A minibinder against a bacterial guanylate cyclase

An aspartate on a helix of the target, a guanylate cyclase from Alphaproteobacteria, marked the binding site, where it paired with neighbouring arginines of a 70-residue minibinder. Other acidic side chains lay nearby, along with a loop bearing small and aromatic residues. All structures and binding outcomes described here were computed, and none was measured experimentally.

The target sequence was: MKGLIFTELLAMADEAVGEDRVDHVISGCPLSGGGAYSAVGNYPSSDLIALVQGFSGETGLSVADLQKAFGHWMLKYFSSSYTHFFITKRTAFELLESVEEEIHVEVKKLHQDVDLPTFESTFPSPGVMVLTYRSRRGLVDFCEGLIEATLDHYGEKGTITRDVRQLENLTVADFTITLEAVK

The starting binder, which served as the first running best, was: SRRRRLLAAFRKLQNNEPLSDAEMQFLFRVFQERFDPRFREEFLNGKLSRRRFYRIISRFALEFLRYLHN

A model of the two together, with the target as the first chain:
Amino acid sequence: MKGLIFTELLAMADEAVGEDRVDHVISGCPLSGGGAYSAVGNYPSSDLIALVQGFSGETGLSVADLQKAFGHWMLKYFSSSYTHFFITKRTAFELLESVEEEIHVEVKKLHQDVDLPTFESTFPSPGVMVLTYRSRRGLVDFCEGLIEATLDHYGEKGTITRDVRQLENLTVADFTITLEAVK
Amino acid sequence: SRRRRLLAAFRKLQNNEPLSDAEMQFLFRVFQERFDPRFREEFLNGKLSRRRFYRIISRFALEFLRYLHN
């Protein structure tokens, strides 16, 4: 798992609860890097699981809520670090549709991590998108948080429902995104 | 050369190898004007944690490695 995930998770935690409480959580977790992650390094996904569970215990927030909050945090990071992907799109649906064909292509050029989630999108009716997420990591609540934050980024409101299933070691989630009728 | 020292330090970060104190001092000297003033002051006073230093420096490593690949 790419070290950027860890550096940003700990940055979010530092802002939310302060560095001393974050250091306390880290000291209680069996981490491969001891909490000194590098964004360009690679670390086991078990470290992510341990940290999220540790923060869940420290804050009283559920693992799902923490993943969604982290999705919002990471969207802010992506929109500031990869601004050109966001400013060339007019809507959240345009951005979400572009993830597989544009954003993941650029990420693969810069990173050798071949275990990226895949996305497919369909548009069953105006204002409705079905985004199909497939990943071995199964971070469904994180993905939902990214979708929520994408809607927020473009000033759009809507509802998100999901249908999650397991296919051997692959998690498949169909997110149905329904925009509010504003006109 | 300065470029070679930068590349060597950033490749240690990619390979999950710990930086020495000398390497941390070198990276700080190269990038100190890009640090938030609070964190720059904390480093100078020996109060900046490894965790925070690695977060700051690894953002610069991402930019540098993108430059080399482009």

The first mutant combined p.Arg52Asn, p.Ser58His, p.Ala61Ser and p.Leu65Phe in the binder's fourth helix. Arg52 had formed salt bridges with target Asp14 and Glu19, Ser58 had rested on target Ser38 and Ala39, and Ala61 and Leu65 had grazed target Val40. If these changes went ahead, the running best was predicted to remain by far the better binder. No reliable complex emerged, and the loss could not be assigned to any one change.

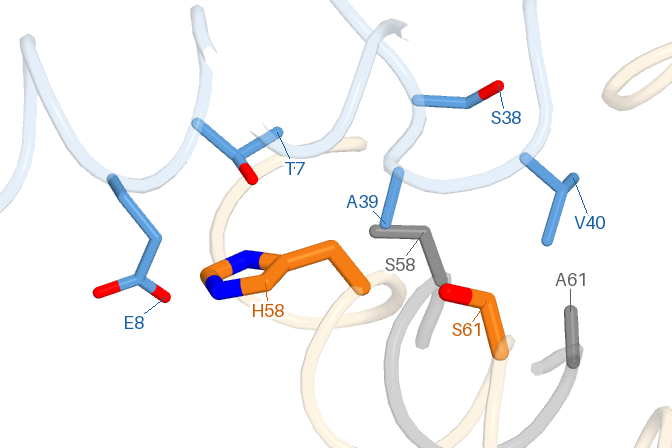
Binder changes p.Ser58His and p.Ala61Ser near target Ser38, Ala39 and Val40, with old side chains gray, new ones orange and target residues blue. These views use one predicted model apiece and draw its polar contacts as dashes; the text follows the consensus of the predictions, so the two can differ.

The change p.Arg52Glu reversed the charge facing target Asp14 and Glu19. After it, the binder showed a large loss in predicted affinity relative to the running best. Its placement was uncertain, but repulsion between the new carboxylate and the target's acids was a likely cause.

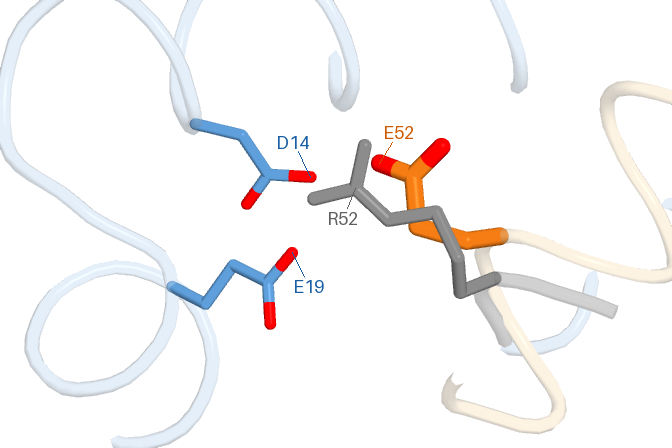
Binder change p.Arg52Glu beside target Asp14 and Glu19.

Further along the helix, p.Tyr54Trp enlarged a ring that had lain against target Tyr37. Its computed effect was to reduce binding relative to the running best. No dependable contacts could be read, though the wider indole may have fitted poorly beside the target loop.

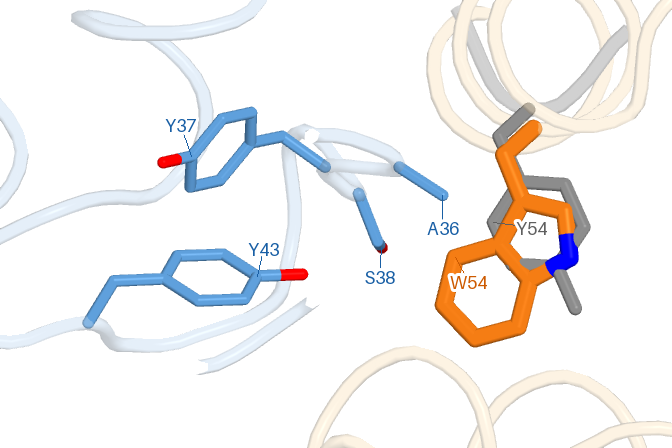
Binder change p.Tyr54Trp with target Ala36, Tyr37, Ser38 and Tyr43.

In the binder's first helix, p.Leu13Asn replaced a leucine touching target Ser38. With this change, the mutant was expected to fall far short of the running best, and it had no convincing bound position. Asparagine is polar and a poor helix former, so it may have unsettled the binder's own local structure.

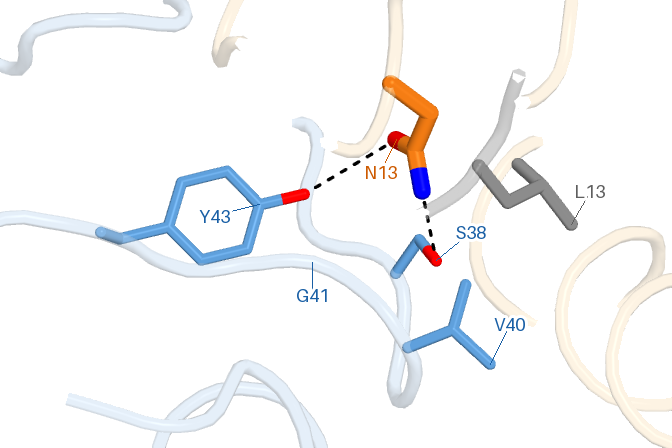
Binder change p.Leu13Asn near target Ser38, Val40 and Gly41.

The change p.Tyr54Met exchanged the ring on target Tyr37 for a flexible, nonpolar chain. Afterwards, modelled affinity was about level with the running best, which was retained. Met54 lay against target Ala36. Elsewhere, binder Leu13 and Arg66 gained hydrogen bonds to target Ser38 and Ser81, respectively, and binder Arg55 paired with target Asp14. An aromatic ring thus seemed dispensable here, although the added contacts brought no net benefit.

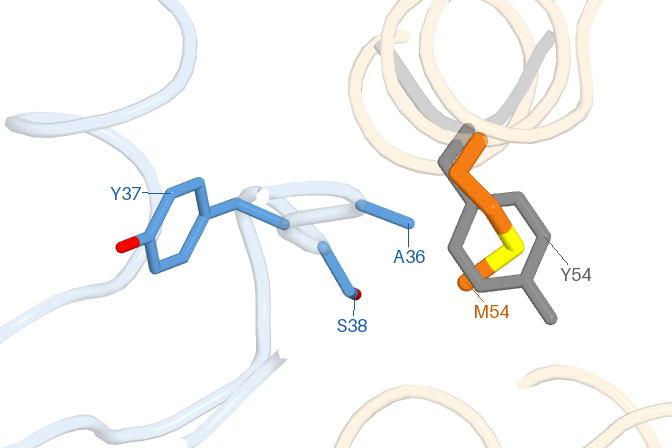
Binder change p.Tyr54Met with target Ala36, Tyr37 and Ser38.

Next to that position, p.Arg55Gln removed an arginine that had leaned on target Ala11. What this did to predicted binding, relative to the running best, was essentially nothing, and it was not kept. Gln55 touched target Thr7 and hydrogen-bonded to its backbone, apparently an even trade.

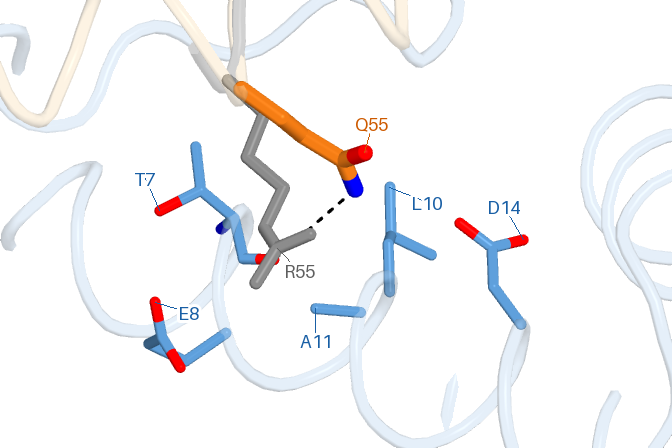
Binder change p.Arg55Gln near target Thr7, Ala11 and Asp14.

Another mutant joined p.Leu13Ala, p.Asn16Glu, p.Tyr54Phe and p.Arg66Met. Binder Leu13 and Tyr54 had touched target Ser38 and Tyr37, respectively. Asn16, in a binder loop, had met target Asn42 and Tyr43, while Arg66 had hydrogen-bonded to target Tyr82 and rested on Leu110. If all were made, the running best was predicted to bind far better. The mutant could not be placed reliably, so lost hydrogen bonds could not be separated from reduced packing or added negative charge as causes.

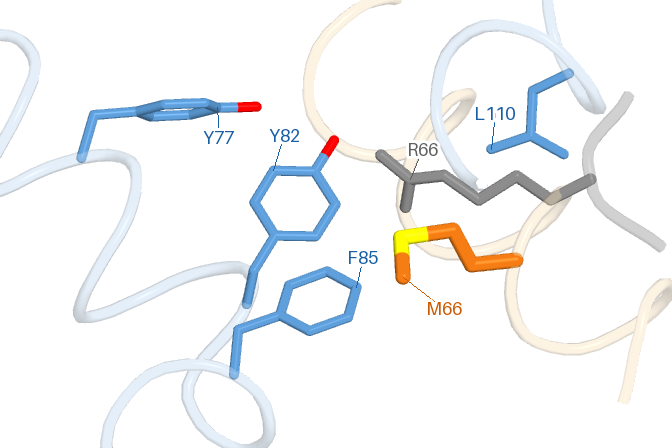
Binder change p.Arg66Met among target Tyr77, Tyr82, Phe85 and Leu110.

The change p.Ser58Gly removed a side chain that had sat against target Ser38 and Ala39 and hydrogen-bonded to the latter's backbone. After it, the binder showed a gain in predicted affinity and became the running best. Gly58 only brushed the target loop, binder Arg55 gained a salt bridge to target Asp14, and binder Leu13 eased off target Ser38. Having no side chain here may have let the helix settle more favorably, outweighing the lost hydrogen bond and glycine's usual cost in a helix.

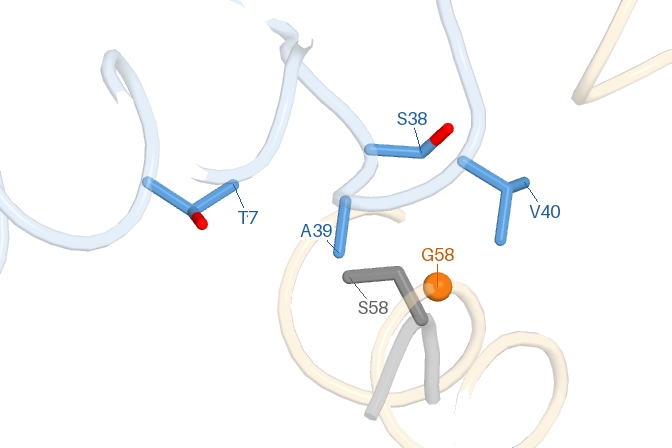
Binder change p.Ser58Gly opposite target Ser38, Ala39 and Val40.

On this Gly58 background, p.Arg51Asn shortened a fourth-helix residue that had bridged target Asp14 and Asp23 and lain against Ile26. Its computed effect was to reduce binding sharply relative to the running best. No trustworthy arrangement remained, leaving either the lost charge or the lost nonpolar contact as a possible cause.

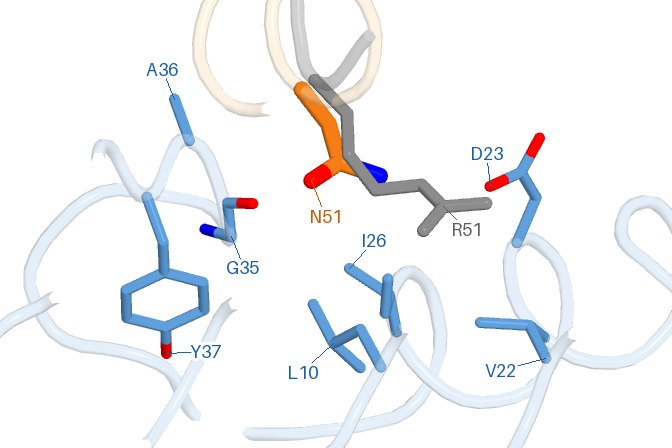
Binder change p.Arg51Asn near target Asp23, Ile26 and Gly35.

The next mutant carried p.Leu13Trp, p.Arg51Trp, p.Gly58Val and p.Arg59His. Binder Arg51 had engaged target Asp14, Asp23 and Ile26, whereas Leu13 and Gly58 had only skimmed the target loop, and Arg59 target Glu8. Had these changes gone ahead, the running best was expected to be much the better binder. The bound geometry was unresolved. Crowding by larger side chains was plausible, but none could be singled out.

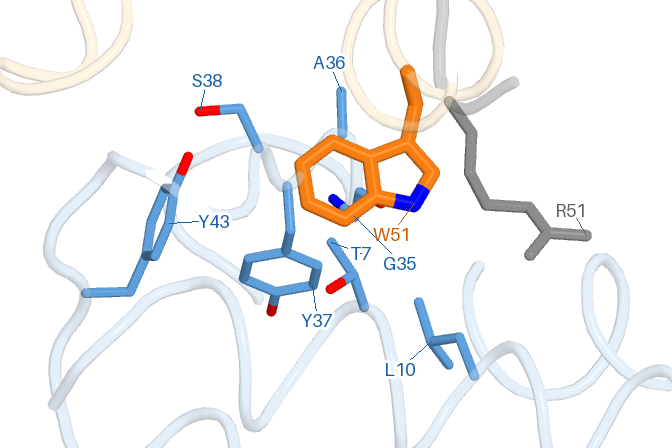
Binder change p.Arg51Trp, laid onto the earlier design's pose, near target Leu10, Gly35 and Tyr37.

The change p.Arg51Val put a small, branched side chain in place of the arginine contacting target Asp14, Asp23 and Ile26. After it, the binder showed approximate parity in predicted affinity with the running best, which kept Arg51. Val51 nestled against target Ile26 and Gly35. Binder Leu13 returned to target Ser38, and target Glu19 met binder Phe39 while losing its salt bridge to Arg52. Since valine was tolerated and asparagine was not, nonpolar contact with target Ile26 probably mattered more than charge here.

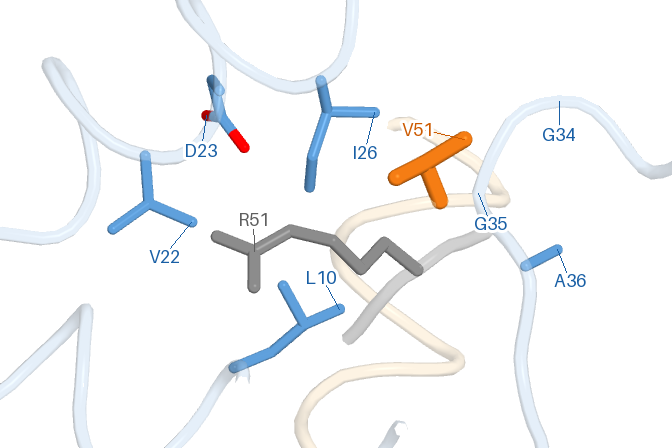
Binder change p.Arg51Val with target Asp23, Ile26 and Gly35.

In the loop after the binder's first helix, p.Asn16Val replaced a residue that had hydrogen-bonded to the backbone of target Asn42 and touched Tyr43. What it did to modelled binding was improve it, and this mutant became the running best. Val16 lay across target Gly41, Asn42 and Tyr43. Broader nonpolar contact was probably worth more than a hydrogen bond for which water could compete.

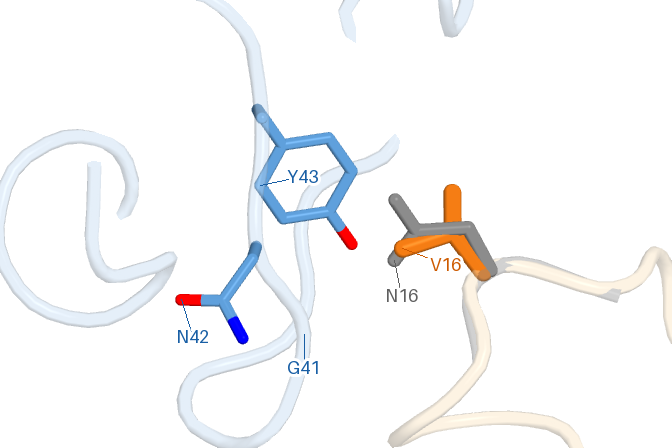
Binder change p.Asn16Val beside target Gly41, Asn42 and Tyr43.

With Val16 and Gly58 in place, p.Phe31Tyr, p.Arg55Tyr, p.Arg59Tyr and p.His69Asn were introduced together. Binder Phe31, in the second helix, and Arg59 had lacked steady target contacts. Arg55 had by then rested on target Thr7, and His69 had grazed target Lys109 and Leu110. With these changes, the running best was predicted to be outperformed, and all were carried forward. Tyr55 covered target Thr7 and Ala11, while Tyr59 lay against target Leu4, Thr7 and Ala39 and hydrogen-bonded to Thr7 and Glu8. Tyr31 made no lasting contact, and Asn69 scarcely reached target Lys109. The fourth-helix tyrosines, which offer both a broad ring and a hydroxyl, were a plausible explanation, but no mutant isolated their contribution.

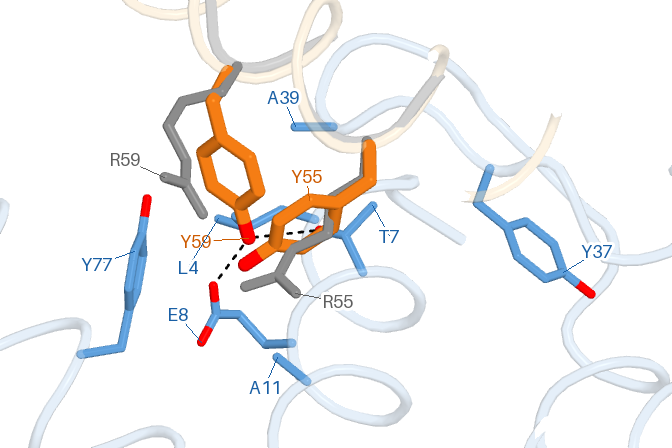
Binder changes p.Arg55Tyr and p.Arg59Tyr with target Leu4, Thr7, Glu8, Ala11 and Ala39.

A further mutant combined p.Gln14Val, p.Arg38Pro, p.Arg50Ala and p.Tyr54Ile. Binder Gln14 had touched target Val40, Arg38 had paired with target Glu19, and Arg50 and Tyr54 had rested on target Ala36. After these changes, computed affinity fell far below that of the running best, with no credible complex. Proline may have disrupted the binder's third helix while removing a salt bridge, although the other changes could equally have contributed.

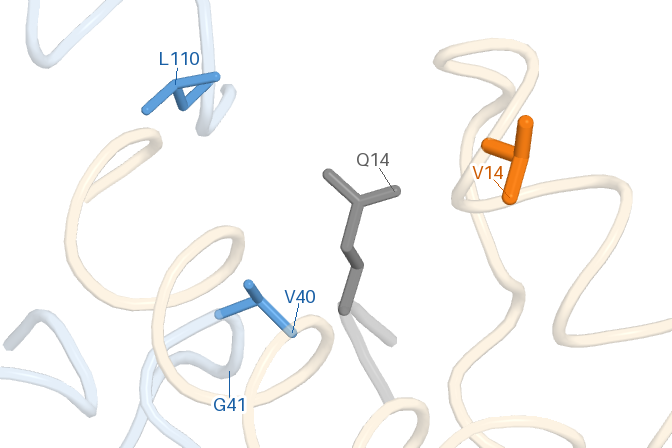
Binder change p.Gln14Val, laid onto the earlier design's pose, near target Val40, Gly41 and Leu110.

The change p.Arg52Lys swapped the basic residue paired with target Asp14 and Glu19 for another. It did essentially nothing to predicted binding, and the running best stood. Lys52 kept those salt bridges and also lay against target Glu19. Set beside the glutamate result, this suggested that positive charge mattered more than the shape of arginine.

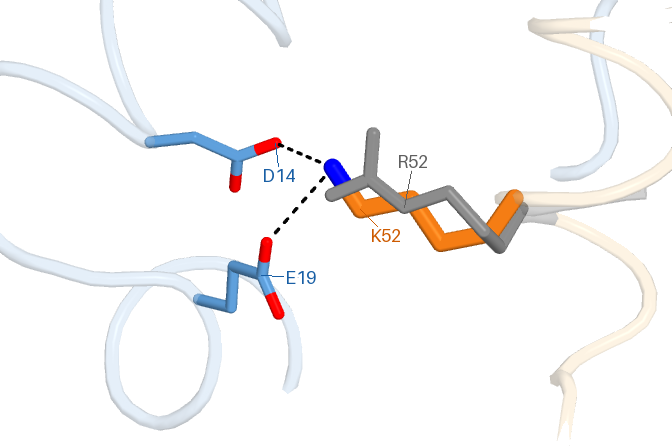
Binder change p.Arg52Lys beside target Asp14 and Glu19.

The best design overall carried p.Asn16Val, p.Phe31Tyr, p.Arg55Tyr, p.Ser58Gly, p.Arg59Tyr and p.His69Asn. It was predicted to bind far better than the starting binder, through a confidently modelled interface.

Its sequence was: SRRRRLLAAFRKLQNVEPLSDAEMQFLFRVYQERFDPRFREEFLNGKLSRRRFYYIIGYFALEFLRYLNN

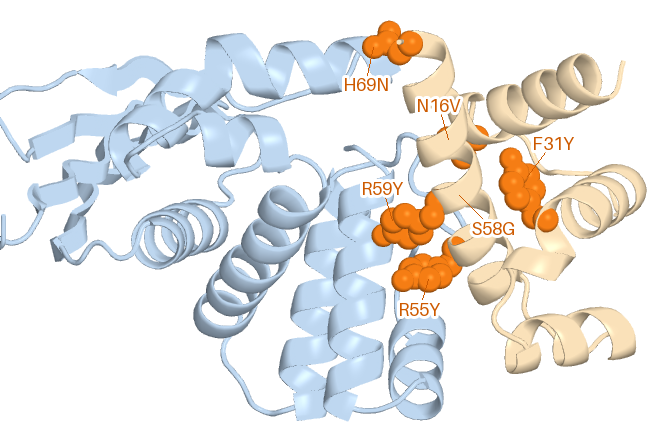
The whole final complex, with the target pale blue, the binder pale orange and side chains that differ from the start as orange spheres.

The predictions favored a binder whose fourth helix carried most of the interface. Binder position 52 called for arginine or lysine opposite target Asp14 and Glu19, and position 51 for nonpolar contact with target Ile26, supplied by arginine or valine. Tyrosine or methionine suited position 54, and glycine suited position 58. Tyrosines at 55 and 59, around target Thr7, were favored as part of a group of changes, while valine at loop position 16 was favored on its own. Binder Gln14, Ala61, Leu62 and Leu65 surrounded target Val40, with Arg38 on target Glu19, Arg50 on target Ala36 and Arg66 on target Tyr82, though none of these was tested singly. The predictions argued against an acid at binder position 52, asparagine at 13 or 51, and tryptophan at 54, and, less certainly, against bulk at 58.